# Substitutions in a nanobody against a Flavobacteriales DinB-like protein

The nanobody covered a surface of helices and adjoining loops on its target, a DinB-like domain-containing protein from Flavobacteriales. This surface mixed hydrophobic side chains with polar and charged ones.

Target sequence: MTAELSYSFEVLGVTRNNVLNLLDELSYEQLIKVPEGFNNSILWNAVHNLTVQQLLCYRLSDLELSVDEKFIDPFKKGTTGKEVISEELIAEFKQVYITSIAQLREDYKMGLFKTFQEYTTSYNITLKSVEEVINFNNTHEGLHFGYMMALKKLVI

Starting nanobody: EVQLVESGGGLVQAGGSLRLSCAASGRTDSILFMGWFRQAPGKERTFVARINWGNDITYYADSVKGRFTISRDNAKNTVYLQMNSLKPEDTAIYYCAALVYLNVFKSKMYWGQGTQVTVSS

This is the structural model for those sequences.
């Protein structure tokens, strides 16, 4: 594994730890609130980061996802997650959110990612390999973290 | 620390079956997955199969799909590899592995000592 890719994993870990700290500061009601002028909640943005990371890394590589589908379909682009959100889901999410990084790292080192379906994101960048996904995903998760920080000002 | 103890290796004729076992002990509460790797003579260690500890999702190397089945006994912290329709190219030292979560930045792979599987033609 290259030094650049190792650094990408370090950045992902820091970003997700910062997200978890933000979630731990807020009540359930604050996490699920959709403020006026916004389309989704702080919680949705956090789970959506896991959803997209799984789809881009595993599904585009023709692999089973490493997390339960309950974190996927309800939190894809264009969803709200309202139908499935509960305190139990949030607790499980917090565990899976951090452990999925270790799993991705080891799956990569094991050579699990053999094929990749080229995909052009709505961010208008074309991904051609899982290495490019891991790199780009830090931009995507950072964007949603910034969005969560703005939402926080509207729910506290 | 985690200790891994394999058993069940041996000599078998082509077309036969073997079942490997791996028992984990020590600090097992942070295991993310357990699995099997193998090392054929003169080759690098390669992935065979793994099972996720929380949701039992399994992954298999293409060379063993449909012939090998990984499973676990949660009560005993034990993983099994059922190897059917064995071929001479399956001859290798089989290593049990466990991925243990340490923190958001660190995980560690623990390895067993290996068990020899020899498939004669």
């Amino acid at each position: 594994m290259t030094a650049e890719l190792s650094y990408s994993f370090e950045v992902l870990g820091v970003t997700r730890n910062n997200v978890l700290n933000l979630l731990d500061e807020l009540s359930y009601e604050q996490l699920i609130k959709v403020p006026e002028g916004f389309n989704n909640s702080i919680l949705w943005n956090a789970v959506h980061n896991l959803t997209v990371q799984q789809l881009l890394c595993y599904r585009l590589s023709d692999l089973e996802l490493s997390v339960d589908e309950k974190f996927i379909d309800p939190f894809k682009k264009g969803t709200t997650g309202k139908e499935v959100i509960s305190e139990e889901l949030i607790a499980e999410f917090k565990q899976v959110y951090i452990t999925s990084i270790a799993q991705l790292r080891e799956d990569y080192k094991m050579g699990l990612f053999k094929t990749f379906q080229e995909y052009t994101t709505s961010y208008n960048i074309t991904l051609k390999s899982v290495e490019e996904v891991i790199n780009f995903n830090n931009t995507h998760e950072g964007l949603h973290f910034g969005y969560m920080m703005a939402l926080k000002k509207l729910v506290i | 620390e985690v200790q891994l103890v394999e058993s069940g290796g041996g000599l078998v004729q082509a077309g036969g079956s073997l079942r490997l076992s791996c028992a984990a002990s020590g600090r097992t509460d942070s295991i993310l997955f357990m699995g099997w790797f193998r090392q054929a003579p003169g080759k690098e260690r390669t992935f065979v199969a793994r099972i996720n500890w929380g949701n039992d999702i399994t992954y298999y190397a293409d060379s063993v799909k449909g012939r090998f089945t990984i499973s676990r006994d949660n009560a005993k912290n034990t993983v099994y590899l059922q190897m059917n329709s064995l071929k001479p190219e399956d001859t290798a030292i089989y290593y049990c592995a466990a991925l243990v979560y340490l923190n958001v930045f660190k995980s560690k792979m623990y390895w067993g000592q290996g068990t020899q599987v020899t498939v004669s033609s």

All structures and binding outcomes described here were computed, not measured. Residues are numbered sequentially along each chain, without an antibody numbering scheme. Each variant was made from, and compared with, the best design so far, and all substitutions were in the binder.

## Leucine 32 to phenylalanine

Predicted binding deteriorated sharply after leucine 32 was changed to phenylalanine. In CDR1, Leu32 had rested against target Thr99. The variant could not be placed reliably, so crowding by the ring remained only a possible explanation.

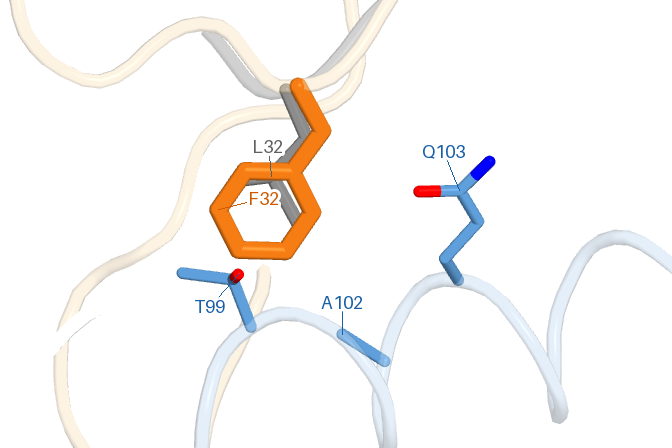
Leucine 32 (gray) to phenylalanine (orange), with target Thr99, Ala102 and Gln103 (blue). The close-ups each come from a single predicted structure, whose polar contacts are dashed; the text follows the consensus of the predictions, so the two can differ.

## Phenylalanine 33 to leucine

Changing phenylalanine 33 to leucine, also in CDR1, tended to leave predicted binding alone and was not adopted. Phe33 had touched target Glu106 and Met110, whereas leucine reached only Met110, suggesting that the ring added little.

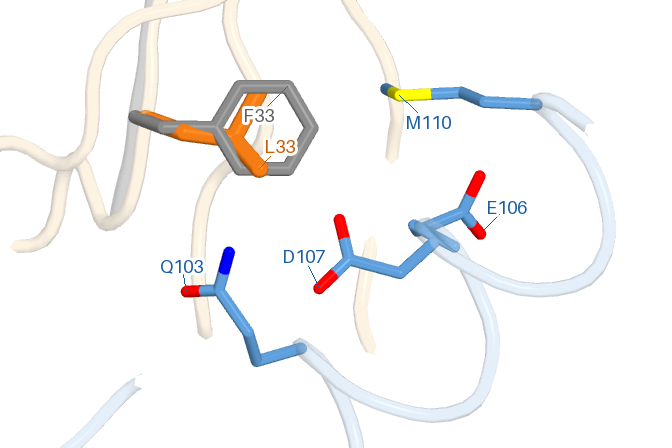
Phenylalanine 33 to leucine, beside target Glu106 and Met110.

## Phenylalanine 33 to serine

With phenylalanine 33 changed to serine, the nanobody was predicted to bind better, and this became the best design so far. Ser33 exchanged contacts with target Glu106 and Met110 for a hydrogen bond to target Gln103. That glutamine lost its bond to binder Asn52 but gained one to binder Arg50 and a contact with binder Leu99. A small hydroxyl side chain apparently suited this polar cluster.

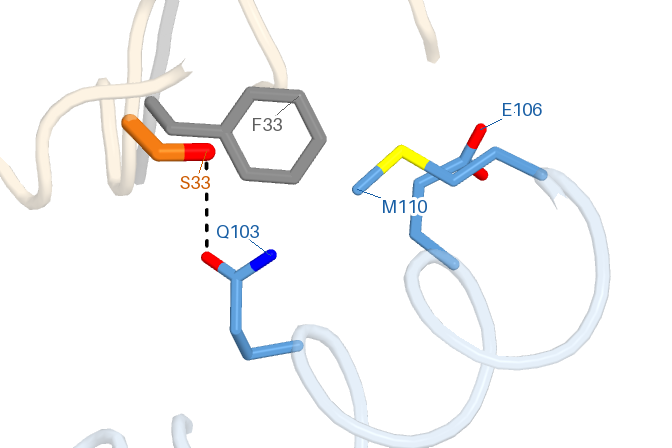
Phenylalanine 33 to serine, with target Gln103, Glu106 and Met110.

## Phenylalanine 105 to tryptophan

The phenylalanine 105 to tryptophan variant looked like a large step backward in predicted binding. This CDR3 residue still lay against target Gly13 and Val14 but lost Glu10. The larger indole may have fitted the helix surface poorly.

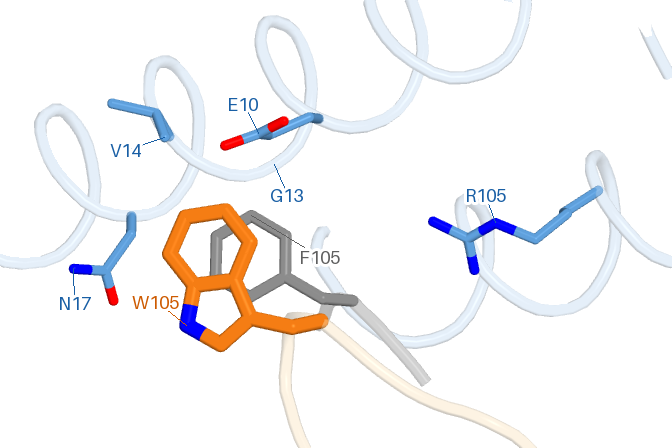
Phenylalanine 105 to tryptophan, near target Glu10, Gly13 and Val14.

## Valine 104 to glutamate

For the valine 104 to glutamate variant, predicted affinity fell steeply. Val104 in CDR3 had nestled against target Gly13 and Ile98, and no dependable binding arrangement emerged with glutamate. Burying a carboxylate on this nonpolar patch was probably costly.

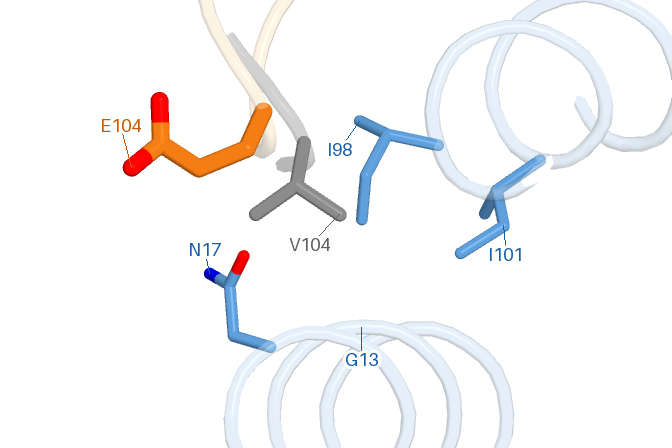
Valine 104 to glutamate, with target Gly13, Asn17 and Ile98.

## Tyrosine 101 to phenylalanine

Modelled binding improved after tyrosine 101 was changed to phenylalanine, and the substitution was carried forward. The CDR3 ring kept its contacts with target Ile98 and Thr99 and added Ala102. Removing the hydroxyl plausibly let it settle more closely on this largely nonpolar surface.

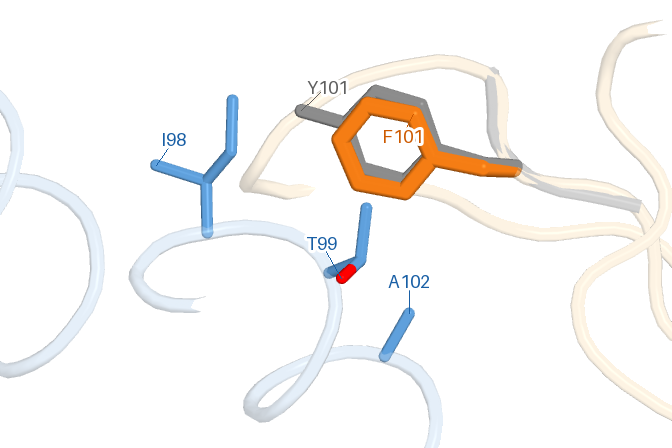
Tyrosine 101 to phenylalanine, against target Ile98, Thr99 and Ala102.

## Leucine 32 to phenylalanine, phenylalanines 101 and 105 to leucine

Changing leucine 32 to phenylalanine and phenylalanines 101 and 105 to leucine greatly worsened predicted binding. Phe32 touched target Thr99, Ala102 and Gln103, but Leu101 kept only target Ile98, and Leu105 lost target Glu10. Binder Val104 shifted from target Gly13 to Asn17 and lost its backbone hydrogen bond to target Arg105, while binder Asn55 released target Ser66. The individual effects could not be separated.

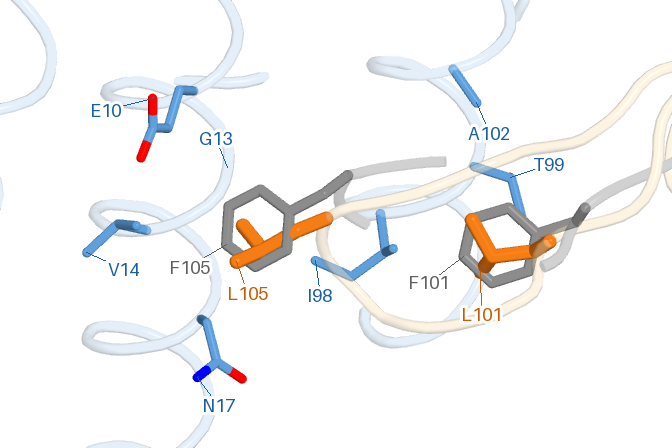
Phenylalanines 101 and 105 to leucine, with target Gly13, Val14, Ile98 and Ala102.

## Serine 30 to asparagine, tryptophan 53 and isoleucine 57 to valine

With serine 30 changed to asparagine and both tryptophan 53 and isoleucine 57 to valine, the nanobody was expected to bind better, and all three were kept. Positions 30 (CDR1) and 53 (CDR2) had no persistent target contact before or after. The contact at CDR2 position 57 moved from target Ser66 to Glu64, and binder Phe105 lost target Glu10. These changes did not explain the gain.

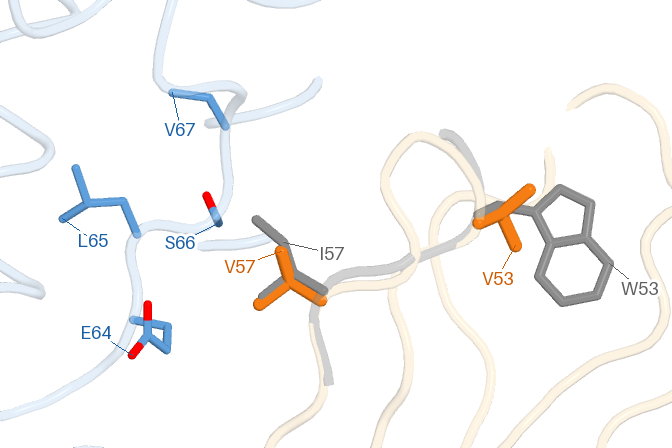
Tryptophan 53 and isoleucine 57 to valine, with target Glu64 through Val67.

## Serine 33 to threonine, asparagine 55 to glycine, methionine 109 to phenylalanine

Combining serine 33 to threonine, asparagine 55 to glycine and methionine 109 to phenylalanine looked like a major setback for predicted binding. Thr33 still bonded to target Gln103, and Phe109 in CDR3 still touched target Glu106. However, binder positions 52 and 55 lost their hydrogen bonds to the target Ser66 backbone, binder Arg50 lost its bond to target Gln103, and binder Asp56 approached target Asp68. Lost bonds and charge repulsion may have outweighed a new bond from binder Ser107 to target Glu106.

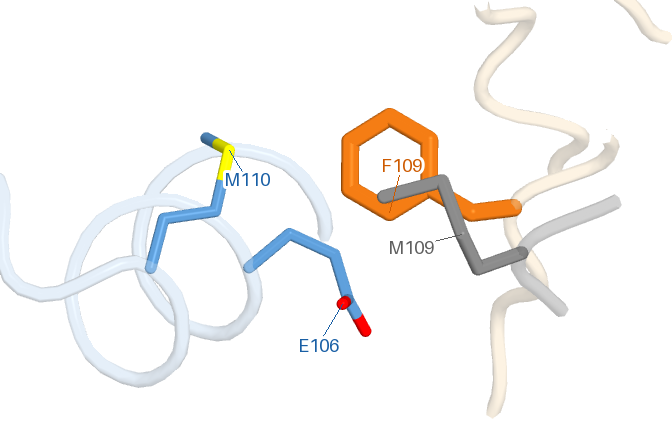
Methionine 109 to phenylalanine, beside target Glu106 and Met110.

## Serine 33 to phenylalanine

For the serine 33 to phenylalanine reversion, computed affinity fell. The ring regained target Glu106 and Met110, but neither it nor binder Arg50 bonded to target Gln103, and binder Asn52 switched from target Ser66 to Gln103. The polar network again seemed worth more than the ring's packing.

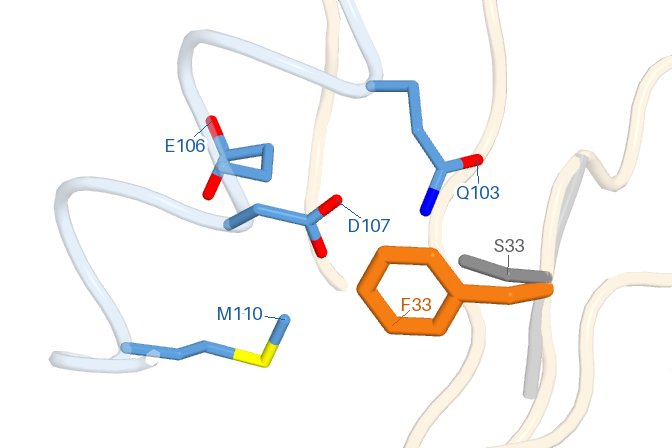
Serine 33 to phenylalanine, among target Gln103, Glu106 and Met110.

## Leucine 99 to aspartate, phenylalanine 101 to leucine, serine 107 to phenylalanine

Predicted binding deteriorated severely after leucine 99 was changed to aspartate, phenylalanine 101 to leucine and serine 107 to phenylalanine. In CDR3, Leu99 had contacted target Gln103 and Glu106, Phe101 had covered target Ile98, Thr99 and Ala102, and Ser107 had grazed target Ala102 and Arg105. The modelled complex was too uncertain to show which change mattered.

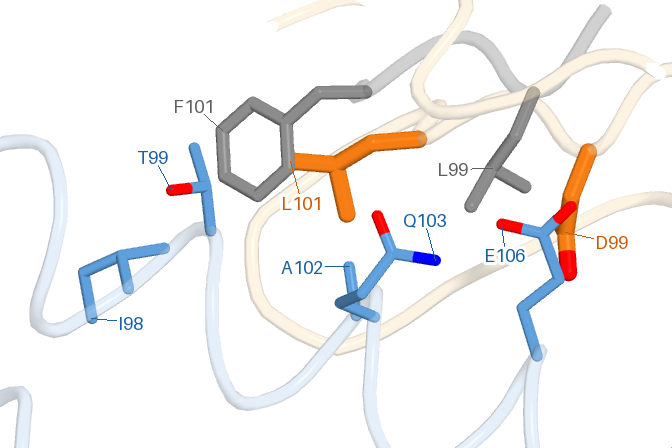
Leucine 99 to aspartate and phenylalanine 101 to leucine, with target Ile98, Gln103 and Glu106.

## Phenylalanine 101 to isoleucine

Changing phenylalanine 101 to isoleucine greatly worsened modelled binding. Isoleucine retained target Ile98 and Thr99 but missed Ala102, and the backbone of binder Val104 lost its bond to target Arg105. A shorter, branched side chain apparently could not replace the flat ring.

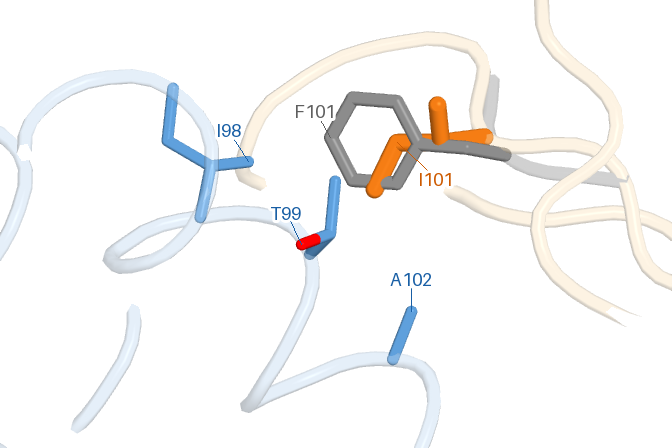
Phenylalanine 101 to isoleucine, near target Ile98, Thr99 and Ala102.

## Aspartate 29 to phenylalanine

With aspartate 29 changed to phenylalanine, the nanobody was predicted to bind about equally well, and the substitution was not kept. Neither residue at this CDR1 position engaged the target consistently. Binder Phe105 regained target Glu10 without evident benefit.

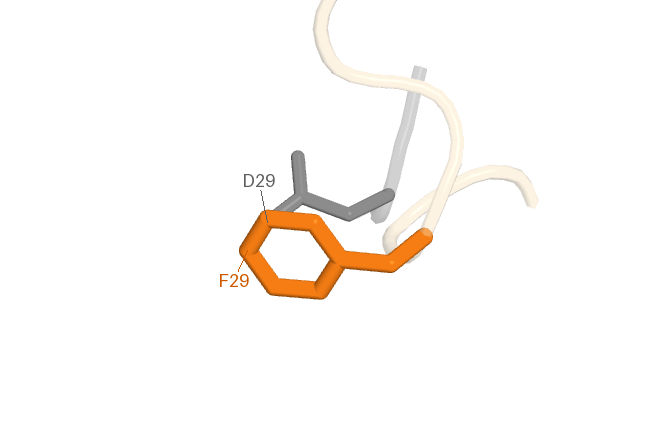
Aspartate 29 to phenylalanine, with no target residue near enough to draw.

## Leucine 99 to aspartate

The leucine 99 to aspartate variant looked like a large loss in predicted affinity, and its placement was unreliable. Leu99 had leaned on target Gln103 and Glu106, so aspartate probably sacrificed packing and repelled the glutamate. This substitution alone could have accounted for the earlier triple variant's decline.

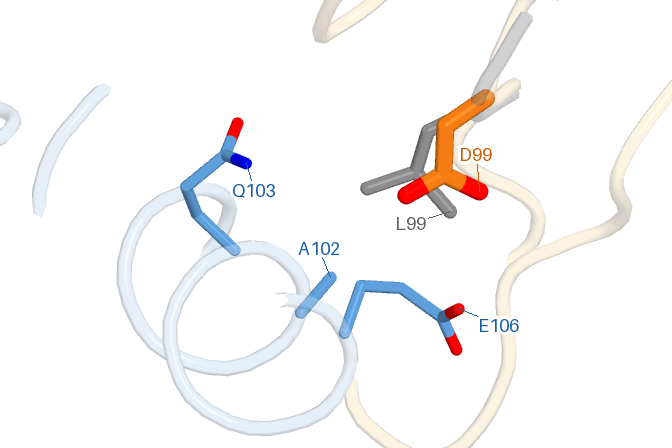
Leucine 99 to aspartate, beside target Ala102, Gln103 and Glu106.

## Serine 33 to arginine

For the serine 33 to arginine variant, predicted affinity dropped sharply. Arg33 bonded to the backbone of target Gln103 and formed a salt bridge with target Asp107, but binder Arg50 lost Gln103 and binder Phe47 lost target Leu112. The long cation may have crowded Arg50, which already paired with that aspartate.

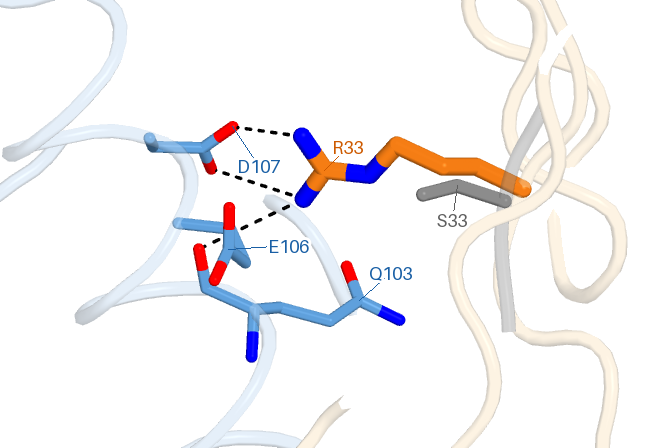
Serine 33 to arginine, with target Gln103, Glu106 and Asp107.

## Tyrosine 59 to glutamate, leucine 99 to proline, phenylalanine 105 to serine

Computed binding deteriorated greatly after tyrosine 59 was changed to glutamate, leucine 99 to proline and phenylalanine 105 to serine. Tyr59 in CDR2 had lain against target Leu63, Glu64 and Leu112 and bonded to the backbone of Glu64 and Leu65; glutamate kept only the Glu64 bond. Pro99 exchanged target Gln103 for Met110, and Ser105 left target Gly13 and Val14. Binder Ser33 and Arg50 also lost their bonds to target Gln103, so several causes were plausible.

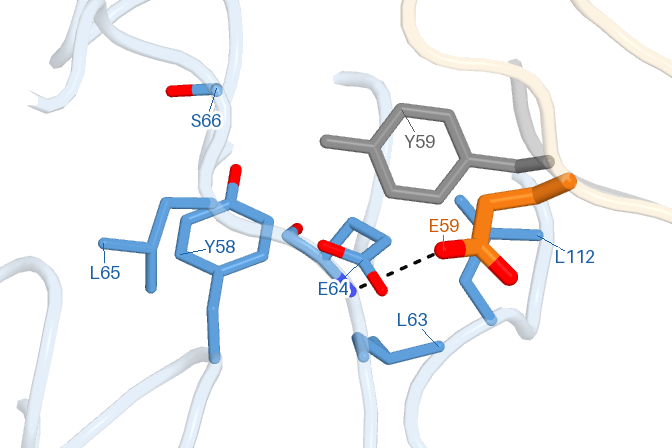
Tyrosine 59 to glutamate, near target Leu63, Glu64, Leu65 and Leu112.

## Leucine 32 to proline, serine 33 to alanine, arginine 50 to serine

Changing leucine 32 to proline, serine 33 to alanine and arginine 50 to serine severely worsened predicted binding and gave no trustworthy complex. The original residues had engaged target Thr99, Gln103 and Asp107. Proline may have distorted CDR1, and serine could not supply the CDR2 arginine's salt bridge, but neither effect was isolated.

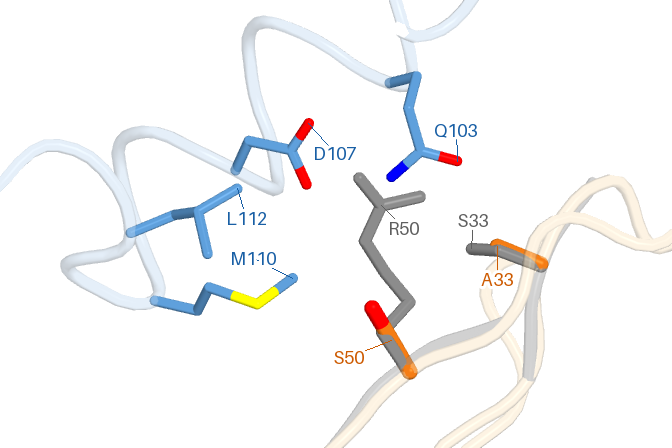
Arginine 50 to serine and serine 33 to alanine, overlaid on the earlier design's pose, with target Gln103 and Asp107.

## Serine 33 to alanine

With serine 33 changed to alanine, the nanobody was expected to bind worse. Alanine only brushed target Gln103, binder Arg50 lost that residue, and binder Asn52 lost its bond to target Ser66. Serine's advantage therefore seemed to depend on its hydroxyl as well as its size.

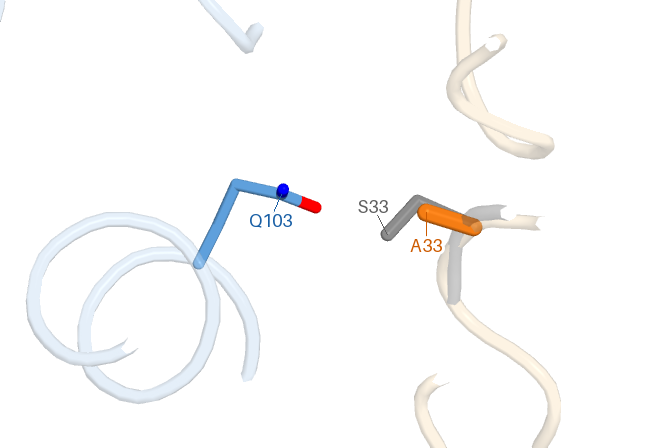
Serine 33 to alanine, beside target Gln103.

## The final design and the target's preferences

The best design overall carried phenylalanine 33 to serine, tyrosine 101 to phenylalanine, serine 30 to asparagine, tryptophan 53 to valine and isoleucine 57 to valine. It was predicted to bind far better than the starting nanobody, with a confidently modelled interface.

Final nanobody: EVQLVESGGGLVQAGGSLRLSCAASGRTDNILSMGWFRQAPGKERTFVARINVGNDVTYYADSVKGRFTISRDNAKNTVYLQMNSLKPEDTAIYYCAALVFLNVFKSKMYWGQGTQVTVSS

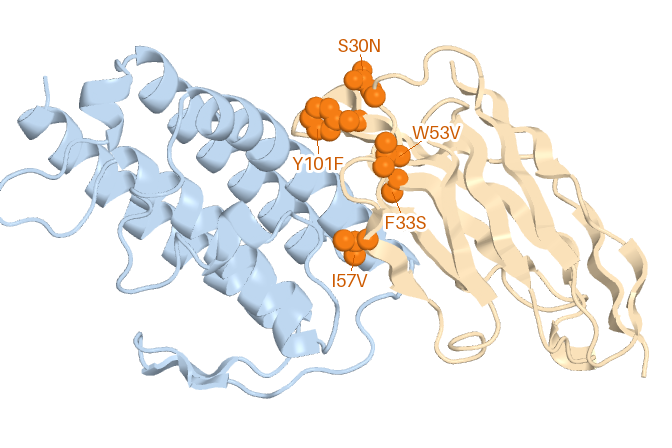
The final complex, with the target pale blue, the binder pale orange and side chains that differ from the start as orange spheres.

The predictions favored hydrophobic CDR3 residues against the target helices: Leu99 beside target Gln103 and Glu106, Phe101 across target Ile98, Thr99 and Ala102, and Val104 and Phe105 around target Gly13. They also favored a small hydroxyl at binder position 33, sharing target Gln103 with binder Arg50, which in turn paired with target Asp107. Binder Asn52, Asn55 and Tyr59 held the target loop backbone, and framework Phe37 and Phe47 covered target Met110, although none of these five was varied alone.

The predictions disfavored acidic residues at binder positions 99 and 104, greater bulk at 32 and 105, isoleucine at 101, and arginine at 33, even though it added a salt bridge.